# An antibody Fv against a PadR-family protein

The target was the transcription regulator PadR N-terminal domain-containing protein.

Target sequence: MYDKSQMMRGTLEGCILKIISVETTYGYEIVMKLQDFGFEDMKEGTIYPLLVRLEKKKMISSEFRPSPLGPSRKYYSLTEAGGEQLREFESCWRSVSDTVESILMM

Starting Fv, numbered sequentially along each chain: VH: QVQLQESGPGLVKPSETLSLTCTVSGFPVSESAWHWVRQAPGKGLEWLGVIDRDGVTNYNTPFTSRLTISVDTSKNQFSLKLSSVTAADTAVYYCARRYRTTILHWGQGTLVTVSS VL: EIVLTQSPDFQSVTPKEKVTITCRASQSVAYYLHWYQQKPDQSPKLLIKHVFMLLSGIPSRFSGSGSGTDFTLTINSLEAEDAATYYCQQTLRIPVTFGQGTKLEIK

Predicted complex (target, then binder):
Amino acid sequence: MYDKSQMMRGTLEGCILKIISVETTYGYEIVMKLQDFGFEDMKEGTIYPLLVRLEKKKMISSEFRPSPLGPSRKYYSLTEAGGEQLREFESCWRSVSDTVESILMM
Amino acid sequence: QVQLQESGPGLVKPSETLSLTCTVSGFPVSESAWHWVRQAPGKGLEWLGVIDRDGVTNYNTPFTSRLTISVDTSKNQFSLKLSSVTAADTAVYYCARRYRTTILHWGQGTLVTVSS
Amino acid sequence: EIVLTQSPDFQSVTPKEKVTITCRASQSVAYYLHWYQQKPDQSPKLLIKHVFMLLSGIPSRFSGSGSGTDFTLTINSLEAEDAATYYCQQTLRIPVTFGQGTKLEIK
Repeated sequence: MYDKSQMMRGTLEGCILKIISVETTYGYEIVMKLQDFGFEDMKEGTIYPLLVRLEKKKMISSEFRPSPLGPSRKYYSLTEAGGEQLREFESCWRSVSDTVESILMM
Repeated sequence: QVQLQESGPGLVKPSETLSLTCTVSGFPVSESAWHWVRQAPGKGLEWLGVIDRDGVTNYNTPFTSRLTISVDTSKNQFSLKLSSVTAADTAVYYCARRYRTTILHWGQGTLVTVSS
Repeated sequence: EIVLTQSPDFQSVTPKEKVTITCRASQSVAYYLHWYQQKPDQSPKLLIKHVFMLLSGIPSRFSGSGSGTDFTLTINSLEAEDAATYYCQQTLRIPVTFGQGTKLEIK
């Protein structure tokens, strides 16, 4: 049986950048969006290290926003570099997808 | 099978506080986000607010000064309090469960009438 | 706040006909647009999430399309049980908002 999670591993950072590009958001919301679009077993423990790495690379930035009834939340936004990285991911994914489909047609 | 049931007084006097409870079965109240939505007789759906699993609330703008949503994990319930009610607050009140990025499970609704 | 405007407000339809209901958003909601069905004295029921993703158990005669600000719910070959009020909903931005509703009746 082929492991779908292993195939998806290389795409996860790009998908995270896309989600953040639509609207500034926070980690738990990113997990819920990934699950809703097909990352069924996605967990916070998988996503938070990726967010730390993306922020360290300056692909995203964060700010704490206060909540009236709960703790402050760390909200992420794309940087200019993050936007460029997302566009490169989109192009790369199309190239990979076309390549794989061509091989499968053999 | 997640089930939600609203309970509370069906009649509330003007200027008093409307208080409703949603009893959750089949899922821990601490593990999801919970919404309140209302519908005035013959009218459309109006979102009131949400409380997430970390206790963070977001309220619809007209209600920010009057609405409180809270969770009681020991009873597996969440609740709504709407202060200073008027006849305009007469509606069927629904509790609902967030599933991922949508609202999927709804209670049956309970009519609350605001009248002297 | 994002306002959702549905059209029409009311439609009386013959069984087996195709029905379209539109929802226009005051600003882009991308793909965070959902459709609900509500029958008299019942809770709303989610039919379609994220524009086009049909929920399990919803008949295939229901479909959704659109993006950004303009969305359509389509019922191919209306059945008597489809008489209800239909609402669009956006979840991109707080506050969550619904359209005003479209009531379908069967002739």

Every complex here was modeled and every binding outcome predicted from those models, with nothing measured.

## The heavy-chain loops and CDR-L1

We began with heavy-chain Tyr59 to Leu in CDR-H2 and light-chain Ala30 to Gly in CDR-L1. The starting design, our first reference, had no reliable pose, so their contacts were unknown. Predicted affinity decreased. The mutant could not be placed reliably either, leaving the loss unexplained.

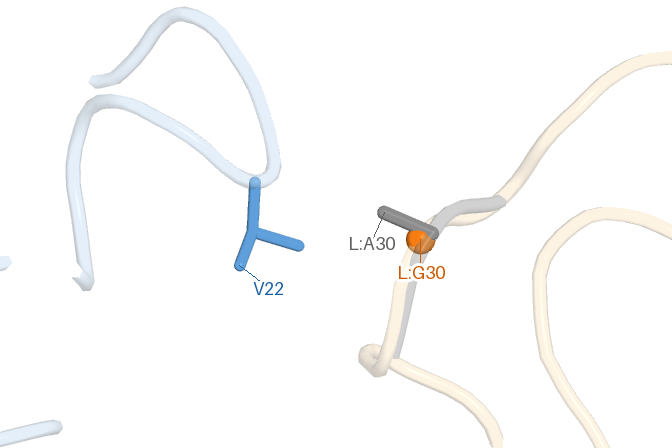
Light-chain Ala30 to Gly near target Val22, with the old binder overlaid on the new pose, the old side chain gray, the new orange and the target blue. In every panel, a dashed line is a polar contact in that particular model; the description keeps to bonds found in a majority of the models.

Next came heavy-chain Ala33 to Phe in CDR-H1, again with no known contacts beforehand. This mutant ranked far higher and became the reference. The complex was now well defined, with Phe33 against target Tyr28 and Glu29. The ring probably filled space that a methyl group could not reach.

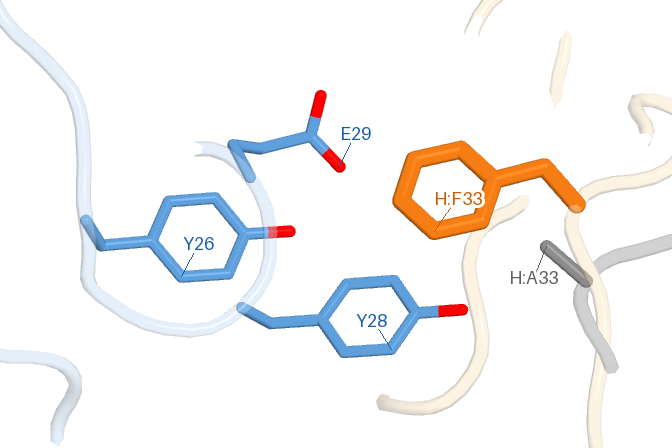
Heavy-chain Ala33 to Phe, with target Tyr26, Tyr28 and Glu29.

The following mutant combined heavy-chain Val56 to Ile, Arg98 to Asn and Thr101 to Asn. Val56, in CDR-H2, had touched target Pro68 and Arg73. In CDR-H3, Arg98 had formed a salt bridge with target Glu29, while Thr101 lay against target Met32, Lys33 and Asp36, hydrogen-bonding to the last. Predicted binding was greatly reduced. No dependable pose remained; the removed charge was a plausible cause, though not isolated.

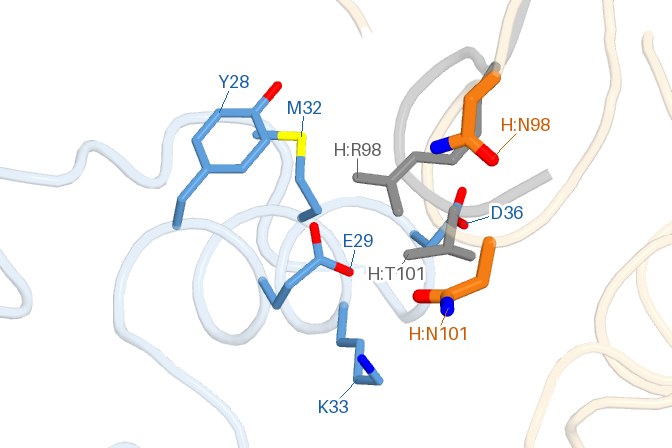
Heavy-chain Thr101 to Asn and Arg98 to Asn, overlaid on the earlier pose near target Glu29 and Asp36.

Then we had heavy-chain Asp54 to Asn. This CDR-H2 aspartate had made a salt bridge with target Arg73 and a backbone hydrogen bond with target Leu69. Predicted affinity decreased sharply, and the pose became uncertain. Asparagine is similar in shape but neutral, so the charge probably mattered.

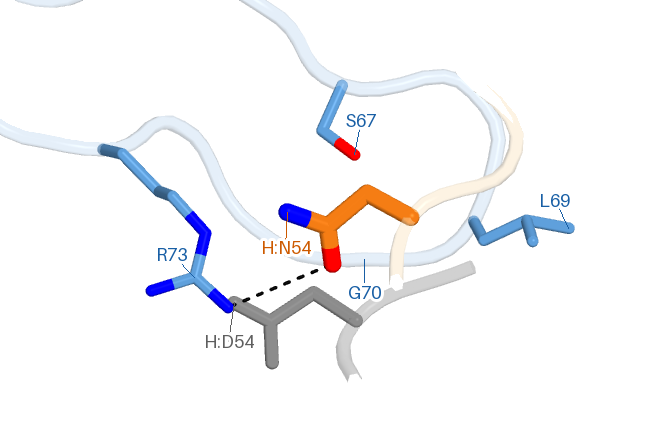
Heavy-chain Asp54 to Asn, with target Leu69, Gly70 and Arg73.

Heavy-chain Asp52 to Ser changed the other aspartate paired with target Arg73. The mutant ranked far lower and could not be positioned with confidence. That arginine apparently favored having both carboxylates around it.

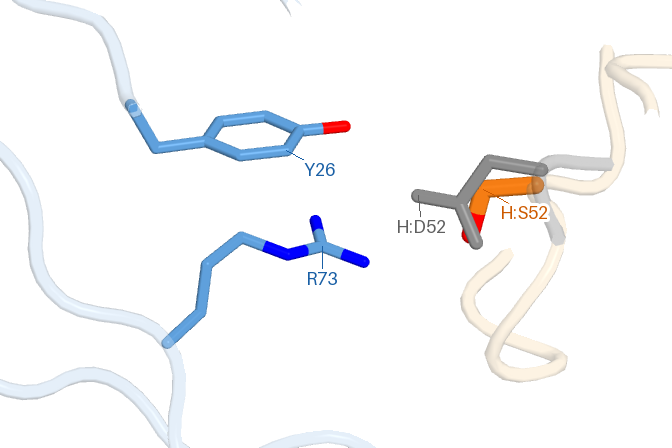
Heavy-chain Asp52 to Ser, overlaid on the earlier pose near target Tyr26 and Arg73.

What about heavy-chain Val56 to Ile alone, where valine had rested on target Pro68 and Arg73? Predicted binding was essentially unchanged, and valine stayed. Isoleucine lay against target Ser67 and Pro68, seemingly trading one contact for a comparable one.

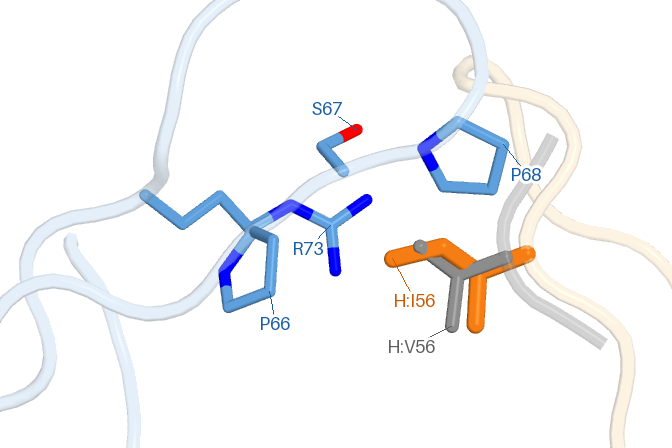
Heavy-chain Val56 to Ile, with target Ser67, Pro68 and Arg73.

## Along the target helix from Tyr28 to Phe37

Light-chain Met53 to Arg altered a CDR-L2 residue that had leaned on target Phe37. It was predicted to bind worse. Arginine kept that contact and hydrogen-bonded to the same residue's backbone, but packing shifted elsewhere, including the loss of light-chain Tyr32 from target Val22. An uncharged side chain may have suited this aromatic patch better.

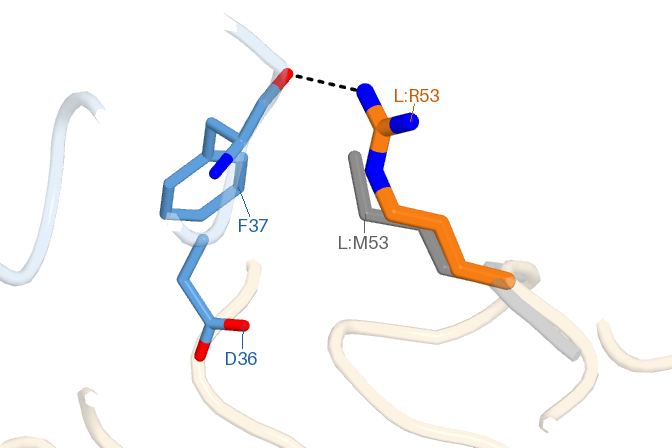
Light-chain Met53 to Arg, with target Asp36 and Phe37.

Heavy-chain Thr101 to Ile came with light-chain Thr91 to Asn in CDR-L3. The former threonine had touched target Met32, Lys33 and Asp36, with hydrogen bonds to the aspartate; the latter had no consistent contact. Predicted affinity increased, and both mutations entered the reference. Ile101 kept the packing without the hydrogen bonds, Asn91 stayed off the target, and light-chain Tyr31 and Tyr32 reached target Phe37. Extra nonpolar surface against the helix may have helped, but neither mutation was tested alone.

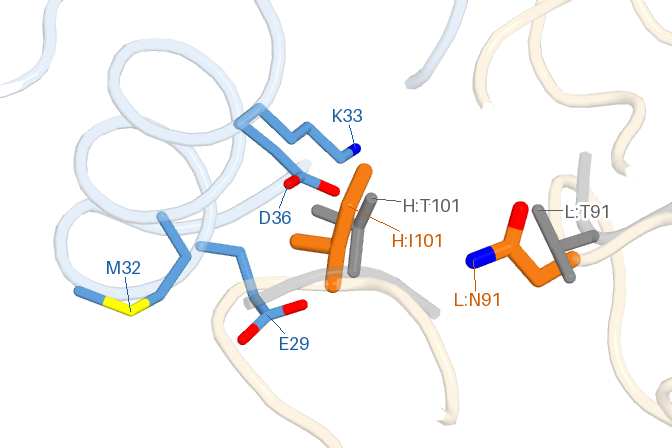
Heavy-chain Thr101 to Ile and light-chain Thr91 to Asn, with target Met32, Lys33 and Asp36.

We turned to heavy-chain Phe33 to Gly and Arg98 to Ile. The ring had rested on target Tyr28, and the arginine had paired with target Glu29. This mutant ranked far lower. Neither replacement held a lasting contact, and new contacts elsewhere apparently could not offset losing both ring and salt bridge.

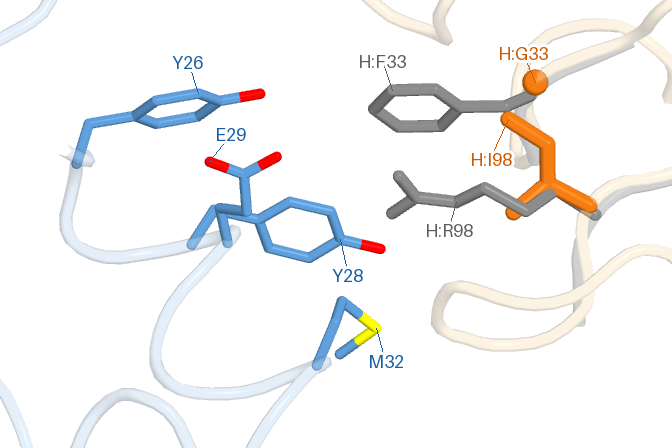
Heavy-chain Phe33 to Gly and Arg98 to Ile, with target Tyr28 and Glu29.

Another mutant joined heavy-chain Phe33 to Glu, Tyr99 to Phe and Ile101 to Val. These had respectively touched target Tyr28, grazed target Asp36, and covered target Met32, Lys33 and Asp36. Predicted affinity decreased steeply, and no trustworthy pose emerged. Glutamate near target Glu29 might have been repelled, although the other mutations could have contributed.

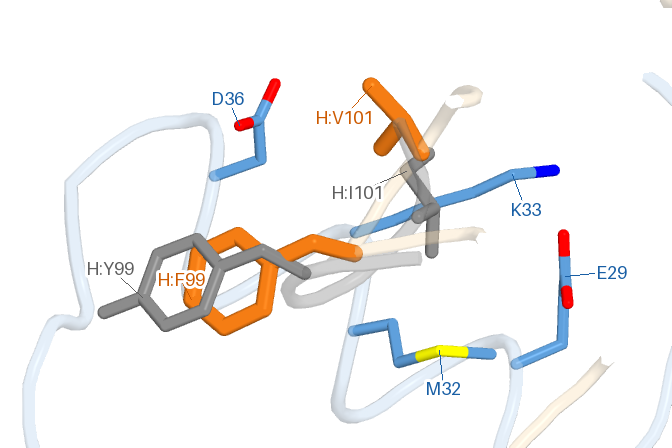
Heavy-chain Ile101 to Val and Tyr99 to Phe, with target Met32, Lys33 and Asp36.

Light-chain Tyr31 to Ala, Leu92 to Val and Ile94 to Phe followed. Tyr31 had contacted target Phe37, Leu92 had met target Glu23, and Ile94 had no regular partner. Predicted binding was improved, making this the reference. Ala31 still touched target Phe37, Val92 only brushed the target, and Phe94 had no lasting contact. Light-chain Ala30 gained target Val22, and heavy-chain Asp54 regained its backbone bond to target Leu69. Smaller side chains perhaps let the Fv settle closer, though no single mutation could be credited.

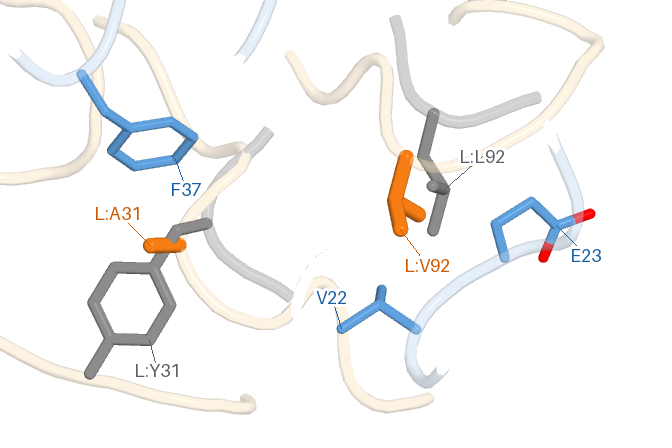
Light-chain Leu92 to Val and Tyr31 to Ala, with target Val22, Glu23 and Phe37.

## Around CDR-H2

Heavy-chain Asp54 to Asn and Arg98 to Asn were then combined with light-chain Tyr32 to Gln. The charged residues had paired with target Arg73 and Glu29, and the tyrosine had lain against target Val22, Lys33 and Phe37. The mutant was predicted to bind much worse. Both salt bridges vanished and glutamine made only glancing contact, so the damage was probably shared.

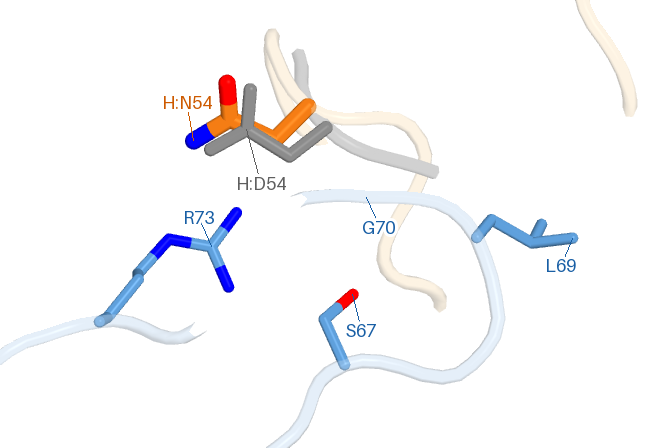
Heavy-chain Asp54 to Asn, with target Ser67, Leu69, Gly70 and Arg73.

Heavy-chain Val56 to Leu replaced a valine that by now touched target Ser67, Pro68 and Arg73. It ranked about level, and the reference stood. Leucine kept only target Pro68, suggesting that the exact fit here mattered little.

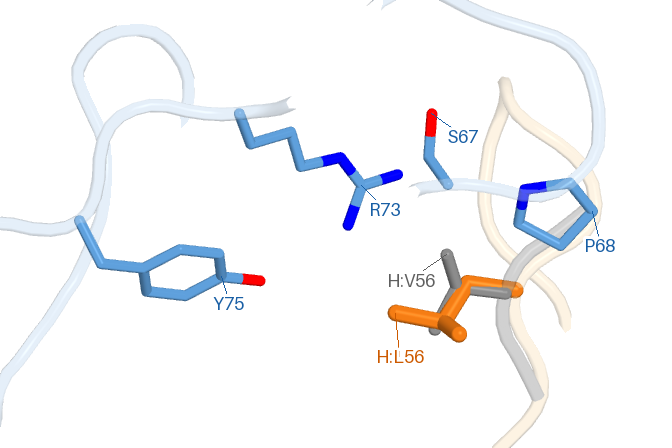
Heavy-chain Val56 to Leu, with target Ser67, Pro68 and Arg73.

With heavy-chain Arg53 to Tyr, the old side chain had lain along target Tyr28. Predicted affinity held roughly steady, and arginine was retained. Tyrosine met the same ring, so this position probably supplied surface more than charge.

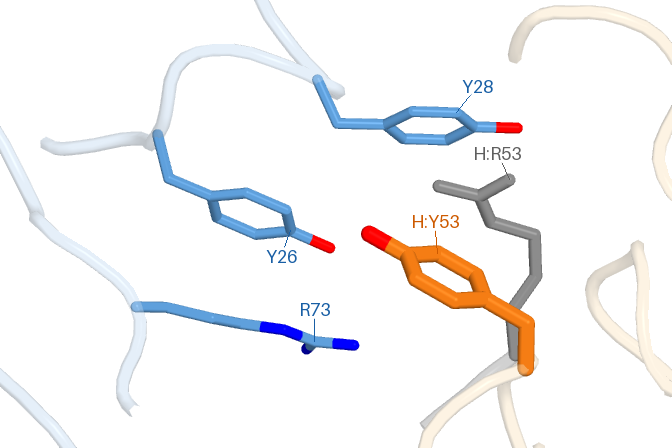
Heavy-chain Arg53 to Tyr, with target Tyr26, Tyr28 and Arg73.

## Around target Asp36 and Glu29

Light-chain His50 to Pro changed a CDR-L2 residue that had hydrogen-bonded to target Asp36 and nestled against it and target Phe37. Predicted binding was severely reduced. Proline scarcely reached the aspartate, and light-chain Ala30 and Ala31 lost their contacts too. Unable to donate a hydrogen bond, it may also have distorted the loop.

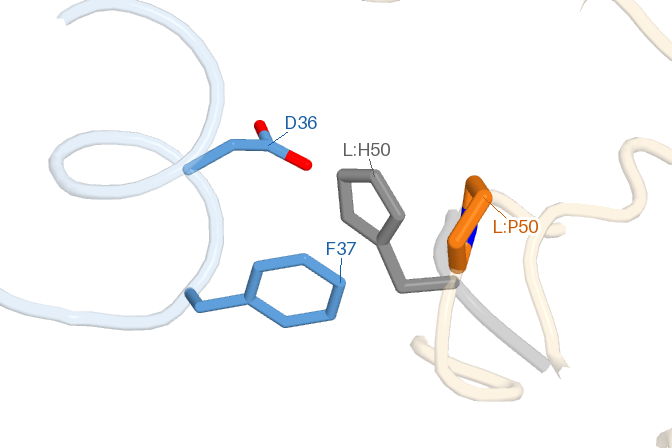
Light-chain His50 to Pro, with target Asp36 and Phe37.

Heavy-chain Val56 to Ile returned alongside light-chain Tyr32 to Phe and Lys49 to Thr. Val56 had touched target Ser67, Pro68 and Arg73; Tyr32 had touched target Val22, Lys33 and Phe37; and Lys49, in the framework, had formed a salt bridge with target Asp36. The combination ranked far lower. Isoleucine kept most of its packing and phenylalanine all of it, but threonine lost hold of the target. Since the isoleucine had been neutral earlier, the broken salt bridge seemed the likeliest cause, though the missing tyrosine hydroxyl could not be excluded.

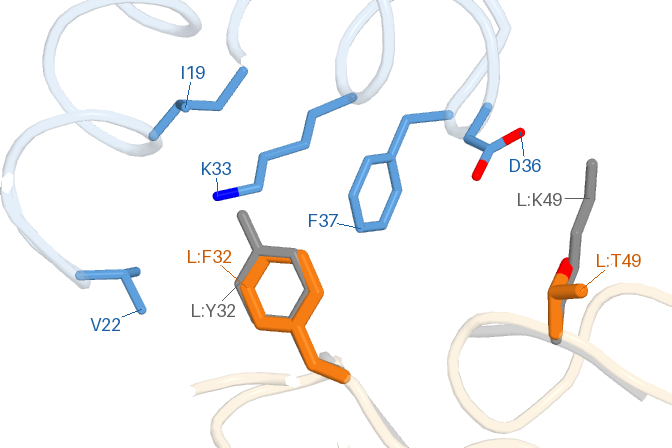
Light-chain Tyr32 to Phe and Lys49 to Thr, with target Val22, Lys33, Asp36 and Phe37.

Heavy-chain Thr102 to Gln lengthened a CDR-H3 residue that had only skimmed target Asp36. Predicted binding was about the same, so threonine remained. Glutamine packed against the aspartate and hydrogen-bonded to it, but heavy-chain Arg100 lost its salt bridge with target Glu40, perhaps canceling the gain.

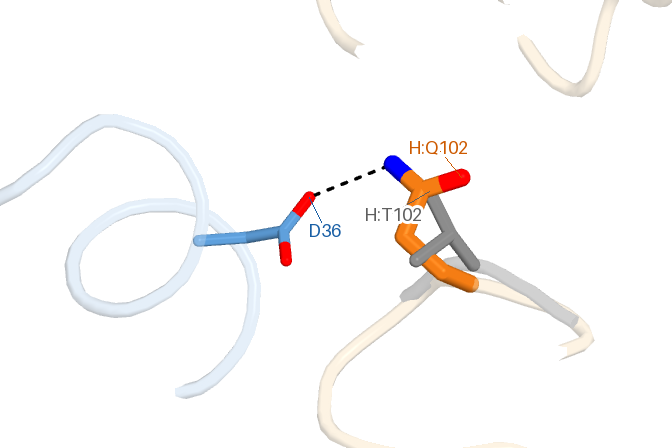
Heavy-chain Thr102 to Gln, with target Asp36.

Heavy-chain Arg98 to Lys exchanged the partner of target Glu29 for another positive residue. Predicted affinity decreased. The salt bridge survived, so the contacts did not explain the result; arginine's broader, longer-reaching guanidinium group may have fitted better.

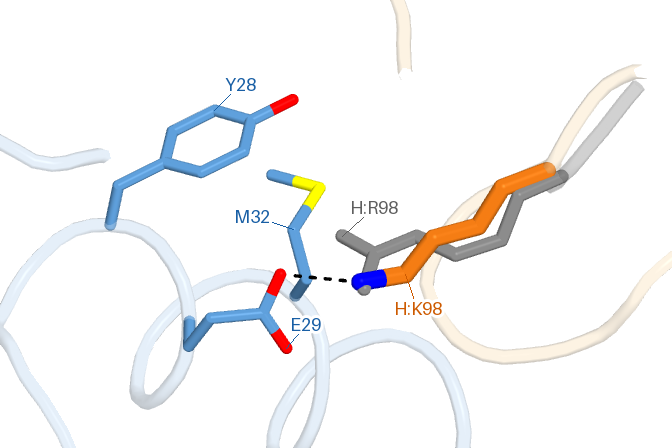
Heavy-chain Arg98 to Lys, with target Tyr28, Glu29 and Met32.

## The whole interface

The best design carried heavy-chain Ala33 to Phe and Thr101 to Ile, plus light-chain Tyr31 to Ala, Thr91 to Asn, Leu92 to Val and Ile94 to Phe. It ranked far higher than the start, with a confidently modeled interface.

Final Fv: VH: QVQLQESGPGLVKPSETLSLTCTVSGFPVSESFWHWVRQAPGKGLEWLGVIDRDGVTNYNTPFTSRLTISVDTSKNQFSLKLSSVTAADTAVYYCARRYRITILHWGQGTLVTVSS VL: EIVLTQSPDFQSVTPKEKVTITCRASQSVAAYLHWYQQKPDQSPKLLIKHVFMLLSGIPSRFSGSGSGTDFTLTINSLEAEDAATYYCQQNVRFPVTFGQGTKLEIK

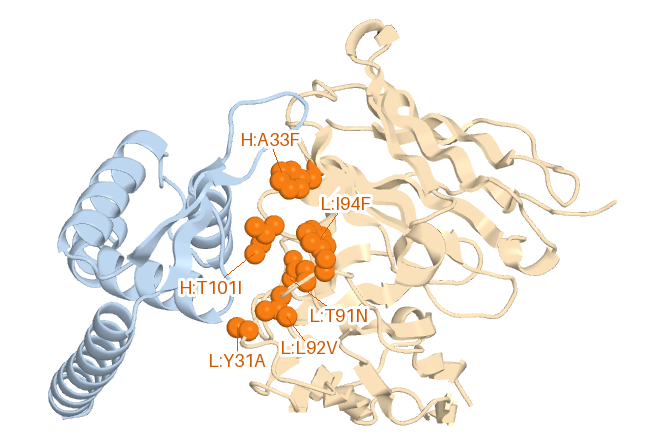
The final complex, with the target pale blue, the binder pale orange and side chains differing from the start as orange spheres.

So what did this target want? The predictions favored matched charges: heavy-chain Asp52 and Asp54 around target Arg73, arginine over lysine at heavy-chain 98 for target Glu29, and probably light-chain Lys49 beside the hydrogen-bonding His50 at target Asp36.

Along the helix, they favored an aromatic ring at heavy-chain 33 against target Tyr28 and methionine over arginine at light-chain 53 against target Phe37. Nonpolar heavy-chain Ile101 and smaller residues at light-chain 31 and 92 were supported only within combinations. Heavy-chain 53, 56 and 102 tolerated the replacements tried.

The predictions argued against neutralizing the partners of those charged target residues, removing the ring at heavy-chain 33, or placing proline at light-chain 50. An added hydrogen bond was not enough to improve predicted binding when other contacts slipped.